The starting design was a nanobody against an Actinomycetes head-tail adaptor protein. All structures and effects here were predicted computationally, and real binding may differ.

Target: MSLNQLLTQPLSVQTMGAPTKDAYGDEIPGGLGTPFVVLGFLEQKASVEFQADRDTTVSDWVAHMRVTRLSGATWIPTLIGHLDQITFQGQLFQVNGVPEHAYNPRLQAVSHLICKLVAISG

Starting binder: QVQLQESGGGLVQAGGSLRLSCTASGRLFSRSDMGWFRQAPGKEREFVATVSRSGGSTDYADSVKGRFTISRDNAKNTVYLQMNSLKPEDTAVYYCAAVVQLGDDELDPFVYWGQGTQVTVSS

Predicted starting complex, target first:
Amino acid sequence: MSLNQLLTQPLSVQTMGAPTKDAYGDEIPGGLGTPFVVLGFLEQKASVEFQADRDTTVSDWVAHMRVTRLSGATWIPTLIGHLDQITFQGQLFQVNGVPEHAYNPRLQAVSHLICKLVAISG
Amino acid sequence: QVQLQESGGGLVQAGGSLRLSCTASGRLFSRSDMGWFRQAPGKEREFVATVSRSGGSTDYADSVKGRFTISRDNAKNTVYLQMNSLKPEDTAVYYCAAVVQLGDDELDPFVYWGQGTQVTVSS
């Protein structure tokens, strides 16, 4: 089974704009860009976070994404980075860290993207 | 399979113009959608412009529409970015990218990047 047969689910991506400064030098958070779709899939990895109440379970997520997406009739590279947001099936995630570019030496090219995610709403 | 080399960057005053070139080596240029991207210091790389492999379709980021023009010359294996009415906000390293379909329906298009050329727009 080829990787493309697994990278089939639509992920809605919004890039996070750079923060700016107000007239007093205080940081203003960046805004979200226009959503675009990248094909891929999400993988949930369970983790356990110990807290005083012990009722909280924190799950880690990973997105596997194609390296290209459509922009109109033209294919362009998928651009996604730290703090960008992914929506999938109504659930919101944020990219945590620098995405991994999985290199395929046979093709001398990046074959797919791997993004660590945190759920930020549910 | 594709090596990309950008050129034409430099220092220019606001309101000025520059023309970037990206020359591809290899046999796959005519099968590639081509694009320009840029990355300012401390920011993520962002889309600037793209042109389809036939040259029939183009697209631009909103921030550059009306000022930048992408074009390609398949006989010279070259894609161009004409940048007019430059602003200090256009200061960045500009990267050429090729999106190549290898002809197998089961394979994604692949992406090749150039090493970048610096554009600096002084106020």

With each chain numbered sequentially, the binder sat against target Thr74 through Leu79. Its framework residues Phe37, Phe47 and Trp113 covered target Ile76, Pro77 and Leu79, while CDR1 and CDR2 supplied hydrogen bonds and CDR3 reached toward target Asn4 and Ala109.

Given D33E and D108A, trial 1 was expected to bind far worse than the parent sequence. CDR1 Asp33 had hydrogen-bonded to the target's Trp75 backbone, whereas CDR3 Asp108 only grazed target Asn4, Leu7 and Arg66. The variant had no reliable placement. Glutamate's extra length may have spoiled the bond, though neither change was isolated.

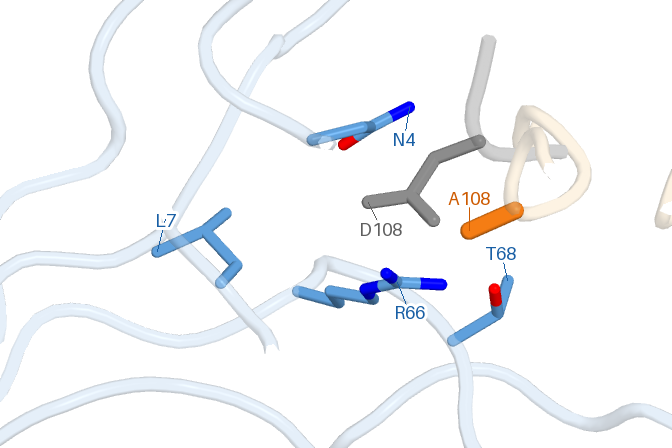
D108A beside target Asn4, Leu7 and Arg66, with the old side chain gray, the new orange and target residues blue. Each close-up shows one of several predicted models, with close polar atoms joined by dashes; the text counts only contacts that most of the models share.

For T50I and D59E in trial 2, predicted binding was down. In CDR2, Thr50 had rested against target Thr74 and Ile76, and Asp59 had hydrogen-bonded to target Ser71. Larger replacements might have crowded this edge, but the variant's position was uncertain.

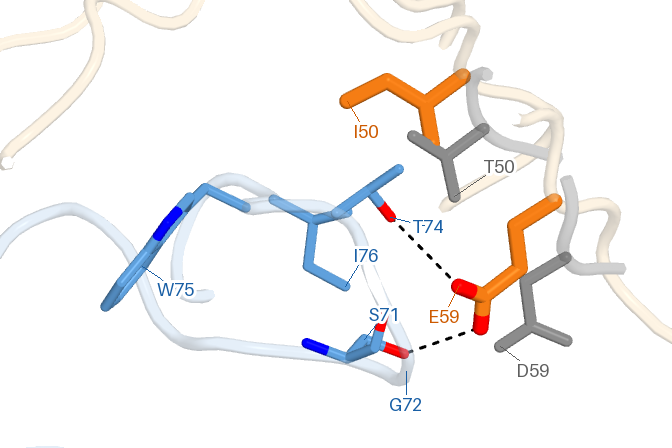
T50I and D59E near target Ser71, Thr74 and Ile76.

Under D33N and V99I in trial 3, the modelled interface became far weaker, with no dependable arrangement. CDR3 Val99 had nestled among target Thr68, Trp75, Ile76 and Pro77. An extra carbon there, or the loss of binder Asp33's charge, could have been responsible.

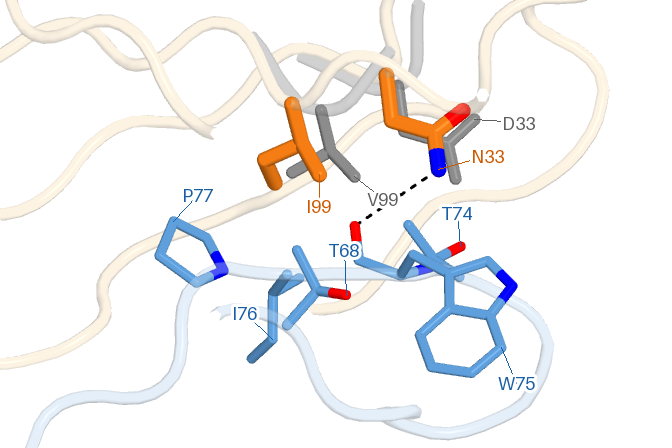
V99I and D33N near target Thr68, Trp75 and Pro77.

With L107N and P109K in trial 4, predicted affinity rose. Both CDR3 positions had made only glancing contact. Now Asn107 met target Arg66 and hydrogen-bonded through its backbone to target Asn4, while Lys109 lay against target Thr68 and Trp75, its long side chain plausibly suiting the indole ring. Binder Leu102 and Phe110 also gained contact with target Leu107 and Ser111, respectively. This became the parent sequence.

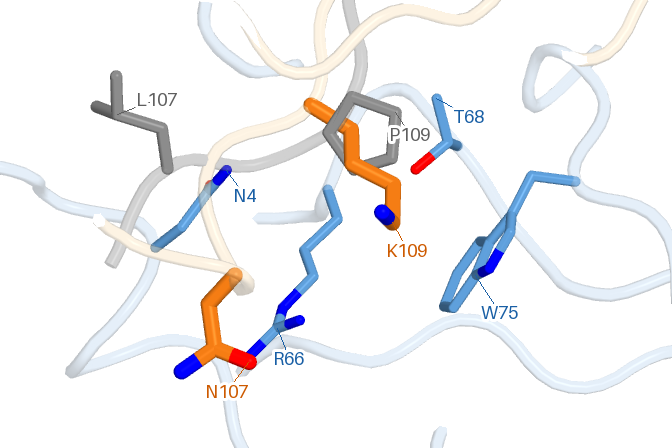
P109K and L107N with target Asn4, Arg66, Thr68 and Trp75.

The A97R and K109R variant of trial 5 was predicted to bind far worse. Ala97, at the base of CDR3, had sat against target Pro77, perhaps leaving no room for arginine. Binder Lys109's fit against target Thr68 and Trp75 may also have suffered, but no trustworthy complex emerged to show it.

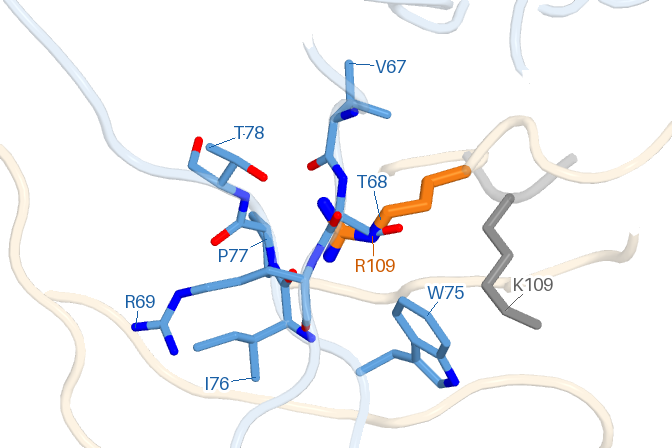
K109R overlaid on the earlier pose, near target Thr68 and Trp75.

Given S52T and S57D, trial 6 was expected to fall short of the parent sequence in binding. Both CDR2 positions made firmer contact, Thr52 with target Thr74 and Asp57 with target Ala73. However, binder Asp59 lost its bond to target Ser71, and binder Phe47 and Ala97 lost their packing against target Ile76 and Pro77. These losses apparently outweighed even a new hydrogen bond from binder Gln3 to target Gln108.

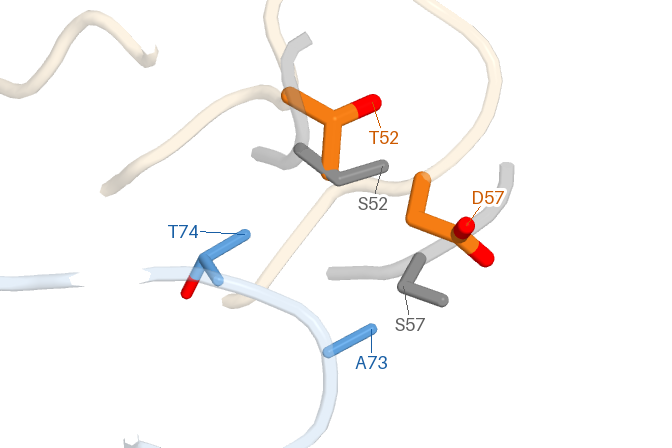
S57D and S52T beside target Ala73 and Thr74.

For D33S and D59F in trial 7, computed binding was sharply down, and the binder could not be placed reliably. Serine may have been too short to reach the target's Trp75 backbone, and phenylalanine's ring could not reproduce the hydrogen bond to target Ser71.

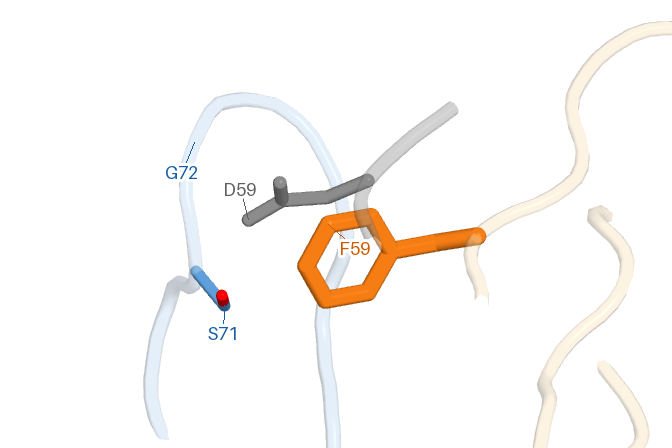
D59F beside target Ser71 and Gly72.

Under T50I and D105N in trial 8, the predicted interface became much weaker and its geometry uncertain. Isoleucine again replaced a small polar side chain next to target Thr74 and Ile76, making it a suspect. Neutralizing CDR3 Asp105, which had hydrogen-bonded to target Gln5, could also have contributed.

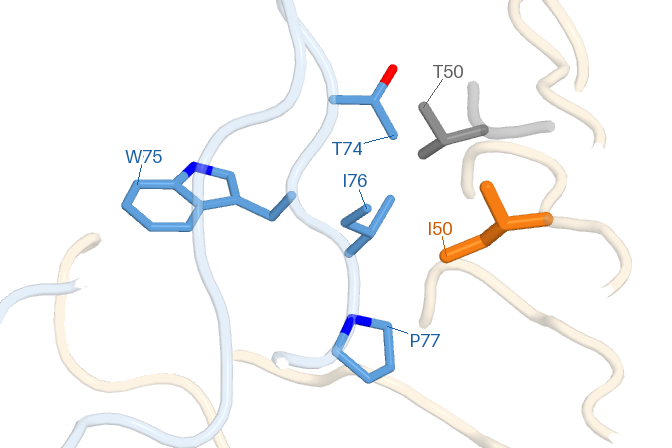
T50I near target Thr74 and Ile76.

With N107G and F110T in trial 9, modelled affinity rose. In CDR3, Thr110 gave up phenylalanine's contacts with target Leu107 and Ser111, but stayed against target Ala109 and hydrogen-bonded to the target's Val110 backbone. Binder Gly107 merely brushed target Asn4, and binder Tyr112 lost its hold on target Leu107 and Ala109. Since contacts alone hardly explained the gain, smaller residues may have let the loop settle more easily. Both changes were kept.

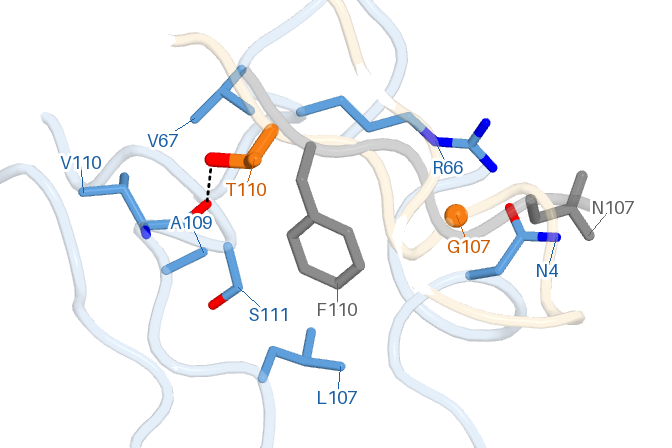
F110T and N107G with target Asn4, Ala109 and Val110.

The A97I and L102M variant of trial 10 was predicted to bind much worse. In CDR3, Ile97 still met target Pro77, but Met102 only skimmed target Leu107, where leucine had packed. Binder Val99 lost target Thr68 and Pro77, and binder Asp33 lost target Thr74, despite new contacts from binder Thr50 and Glu106. The bulkier isoleucine may have wedged the central patch apart.

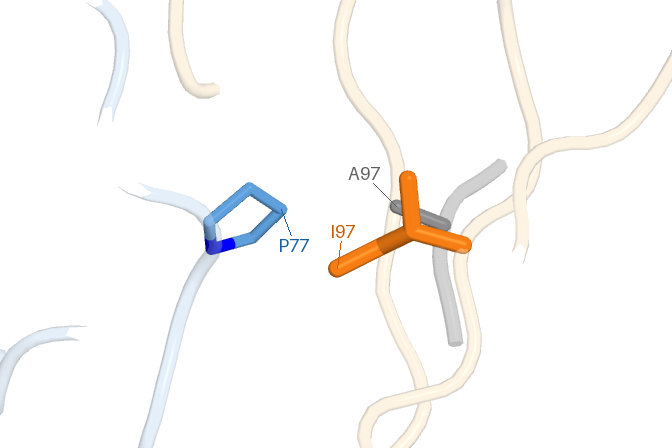
A97I beside target Pro77.

Given G107R and Y112W, trial 11 was expected to fall far below the parent sequence in binding. These CDR3 positions had only light contact, Gly107 with target Asn4 and Tyr112 with target Gln108 and Ala109. Added bulk was a possible cause, but without a credible pose the reason remained open.

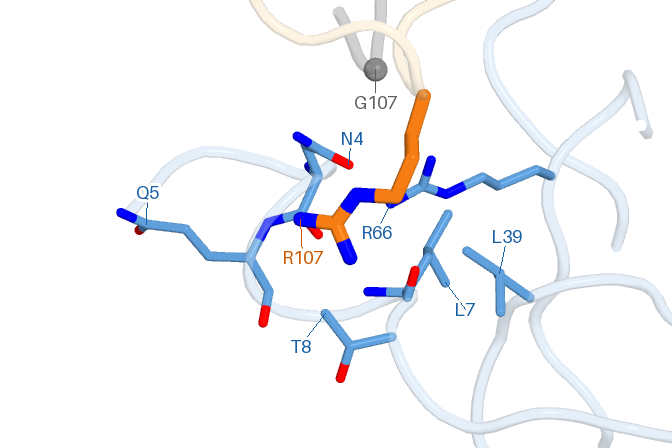
G107R overlaid on the earlier pose, near target Asn4, Leu7 and Arg66.

For E106D and G107P in trial 12, predicted binding was about flat. Binder residue 106 traded a faint contact with target Trp75 for faint ones with target Ser2 and Leu107, and binder Pro107 had no consistent partner. This part of CDR3 seemed to contribute little directly, and the changes were not kept.

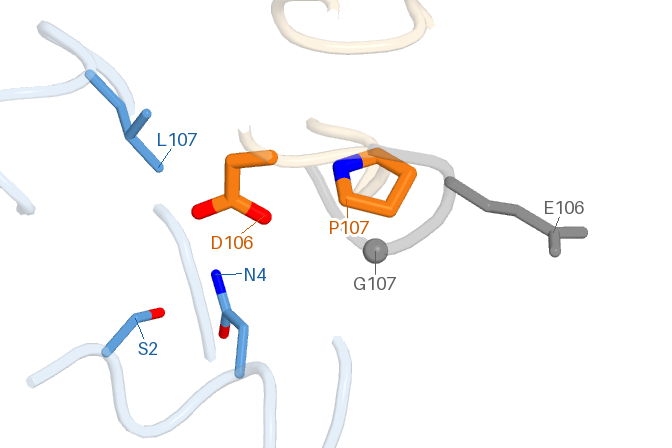
E106D and G107P near target Ser2, Asn4 and Leu107, with the old binder overlaid on the new pose.

Under G107P and T110V in trial 13, the modelled interface became neither clearly stronger nor weaker. Proline brushed target Asn4 as glycine had. Valine stayed against target Ala109 without threonine's hydrogen bond, suggesting that a compact branched shape mattered more than the hydroxyl. The parent sequence stood.

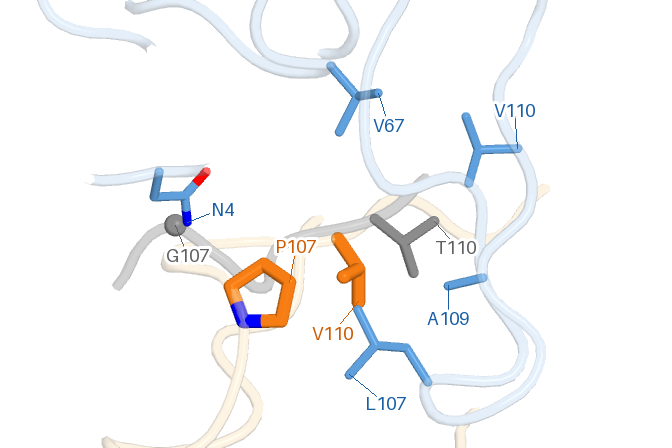
T110V and G107P with target Asn4, Ala109 and Val110.

With D33A and S57T in trial 14, predicted affinity fell. Binder Ala33 lost the packing against target Thr74 and Trp75 along with the backbone bond, and binder Ala97 slipped off target Pro77. Closer contact between binder Thr57 and target Thr74 did not appear to compensate. Every replacement of Asp33 had accompanied a decline, though always alongside another change.

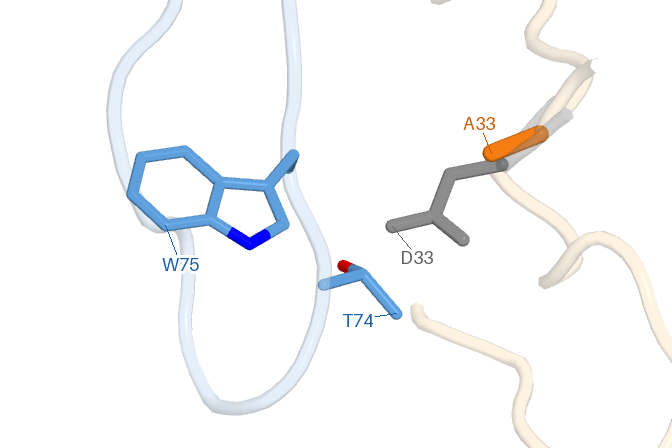
D33A beside target Thr74 and Trp75.

The A97D and D108Q variant of trial 15 was predicted to bind better. Where CDR3 Asp108 had lacked a steady partner, the longer, neutral glutamine reached target Leu107 and hydrogen-bonded to the target's Ser111 backbone. Binder Asp97 stayed against target Pro77, perhaps fitting because it was smaller than arginine or isoleucine. Binder Asp59 also gained packing against target Ser71 and a bond to the target's Gly72 backbone. Both changes were carried forward.

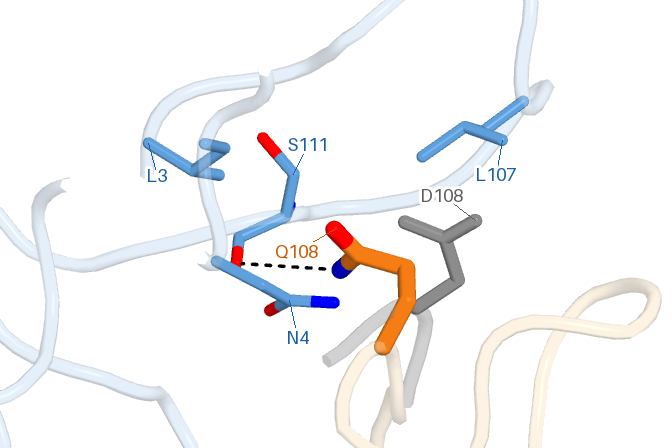
D108Q near target Leu107 and Ser111.

Given V51Q and S57E, trial 16 was expected to roughly equal the parent sequence in binding. In CDR2, Gln51 remained at the fringe of target Thr74, while Glu57 settled against target Ala73 with no evident benefit. Neither change was retained.

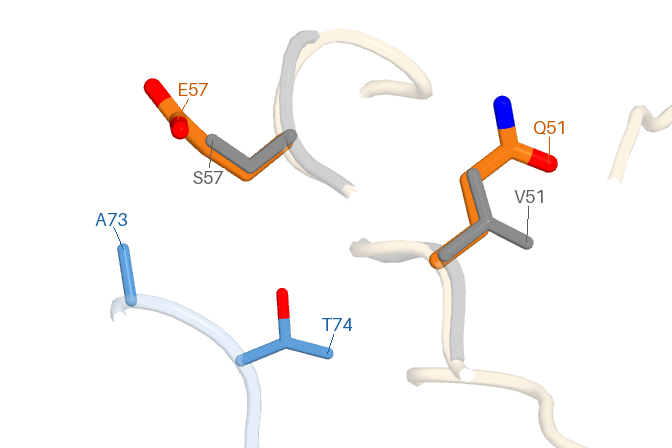
S57E and V51Q beside target Ala73 and Thr74.

The best design came from trial 15 and carried A97D, L107G, D108Q, P109K and F110T. It was predicted to bind far better than the start, with moderate confidence in its interface.

Final binder: QVQLQESGGGLVQAGGSLRLSCTASGRLFSRSDMGWFRQAPGKEREFVATVSRSGGSTDYADSVKGRFTISRDNAKNTVYLQMNSLKPEDTAVYYCDAVVQLGDDEGQKTVYWGQGTQVTVSS

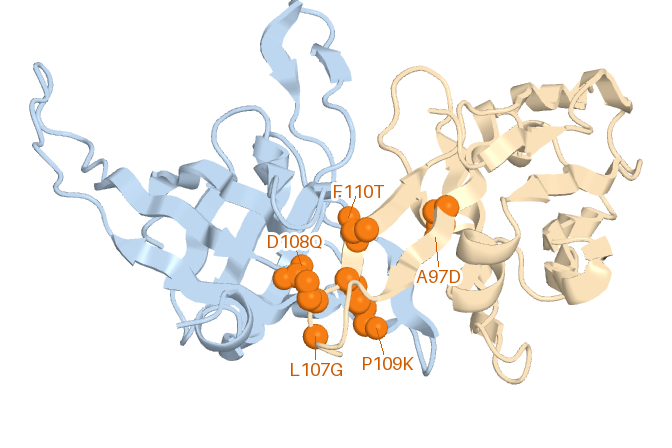
The final complex, with the target pale blue, the binder pale orange and side chains differing from the start as orange spheres.

Overall, the predictions favored hydrophobic cover over target Trp75, Ile76, Pro77 and Leu79, supplied by binder Phe37, Phe47, Val99, Val111 and Trp113. Beside that patch, they favored keeping binder Asp33 for the target's Trp75 backbone, Asp59 for target Ser71 and Gly72, and the small Thr50 against target Thr74.

In CDR3, they favored Lys109 along target Trp75, Leu102 and Gln108 against target Leu107, and a compact threonine or valine at 110 against target Ala109. As far as paired changes could show, the things to avoid in the binder were replacing Asp33 or Asp59, putting isoleucine at 50, and placing bulky residues at 97 or 107.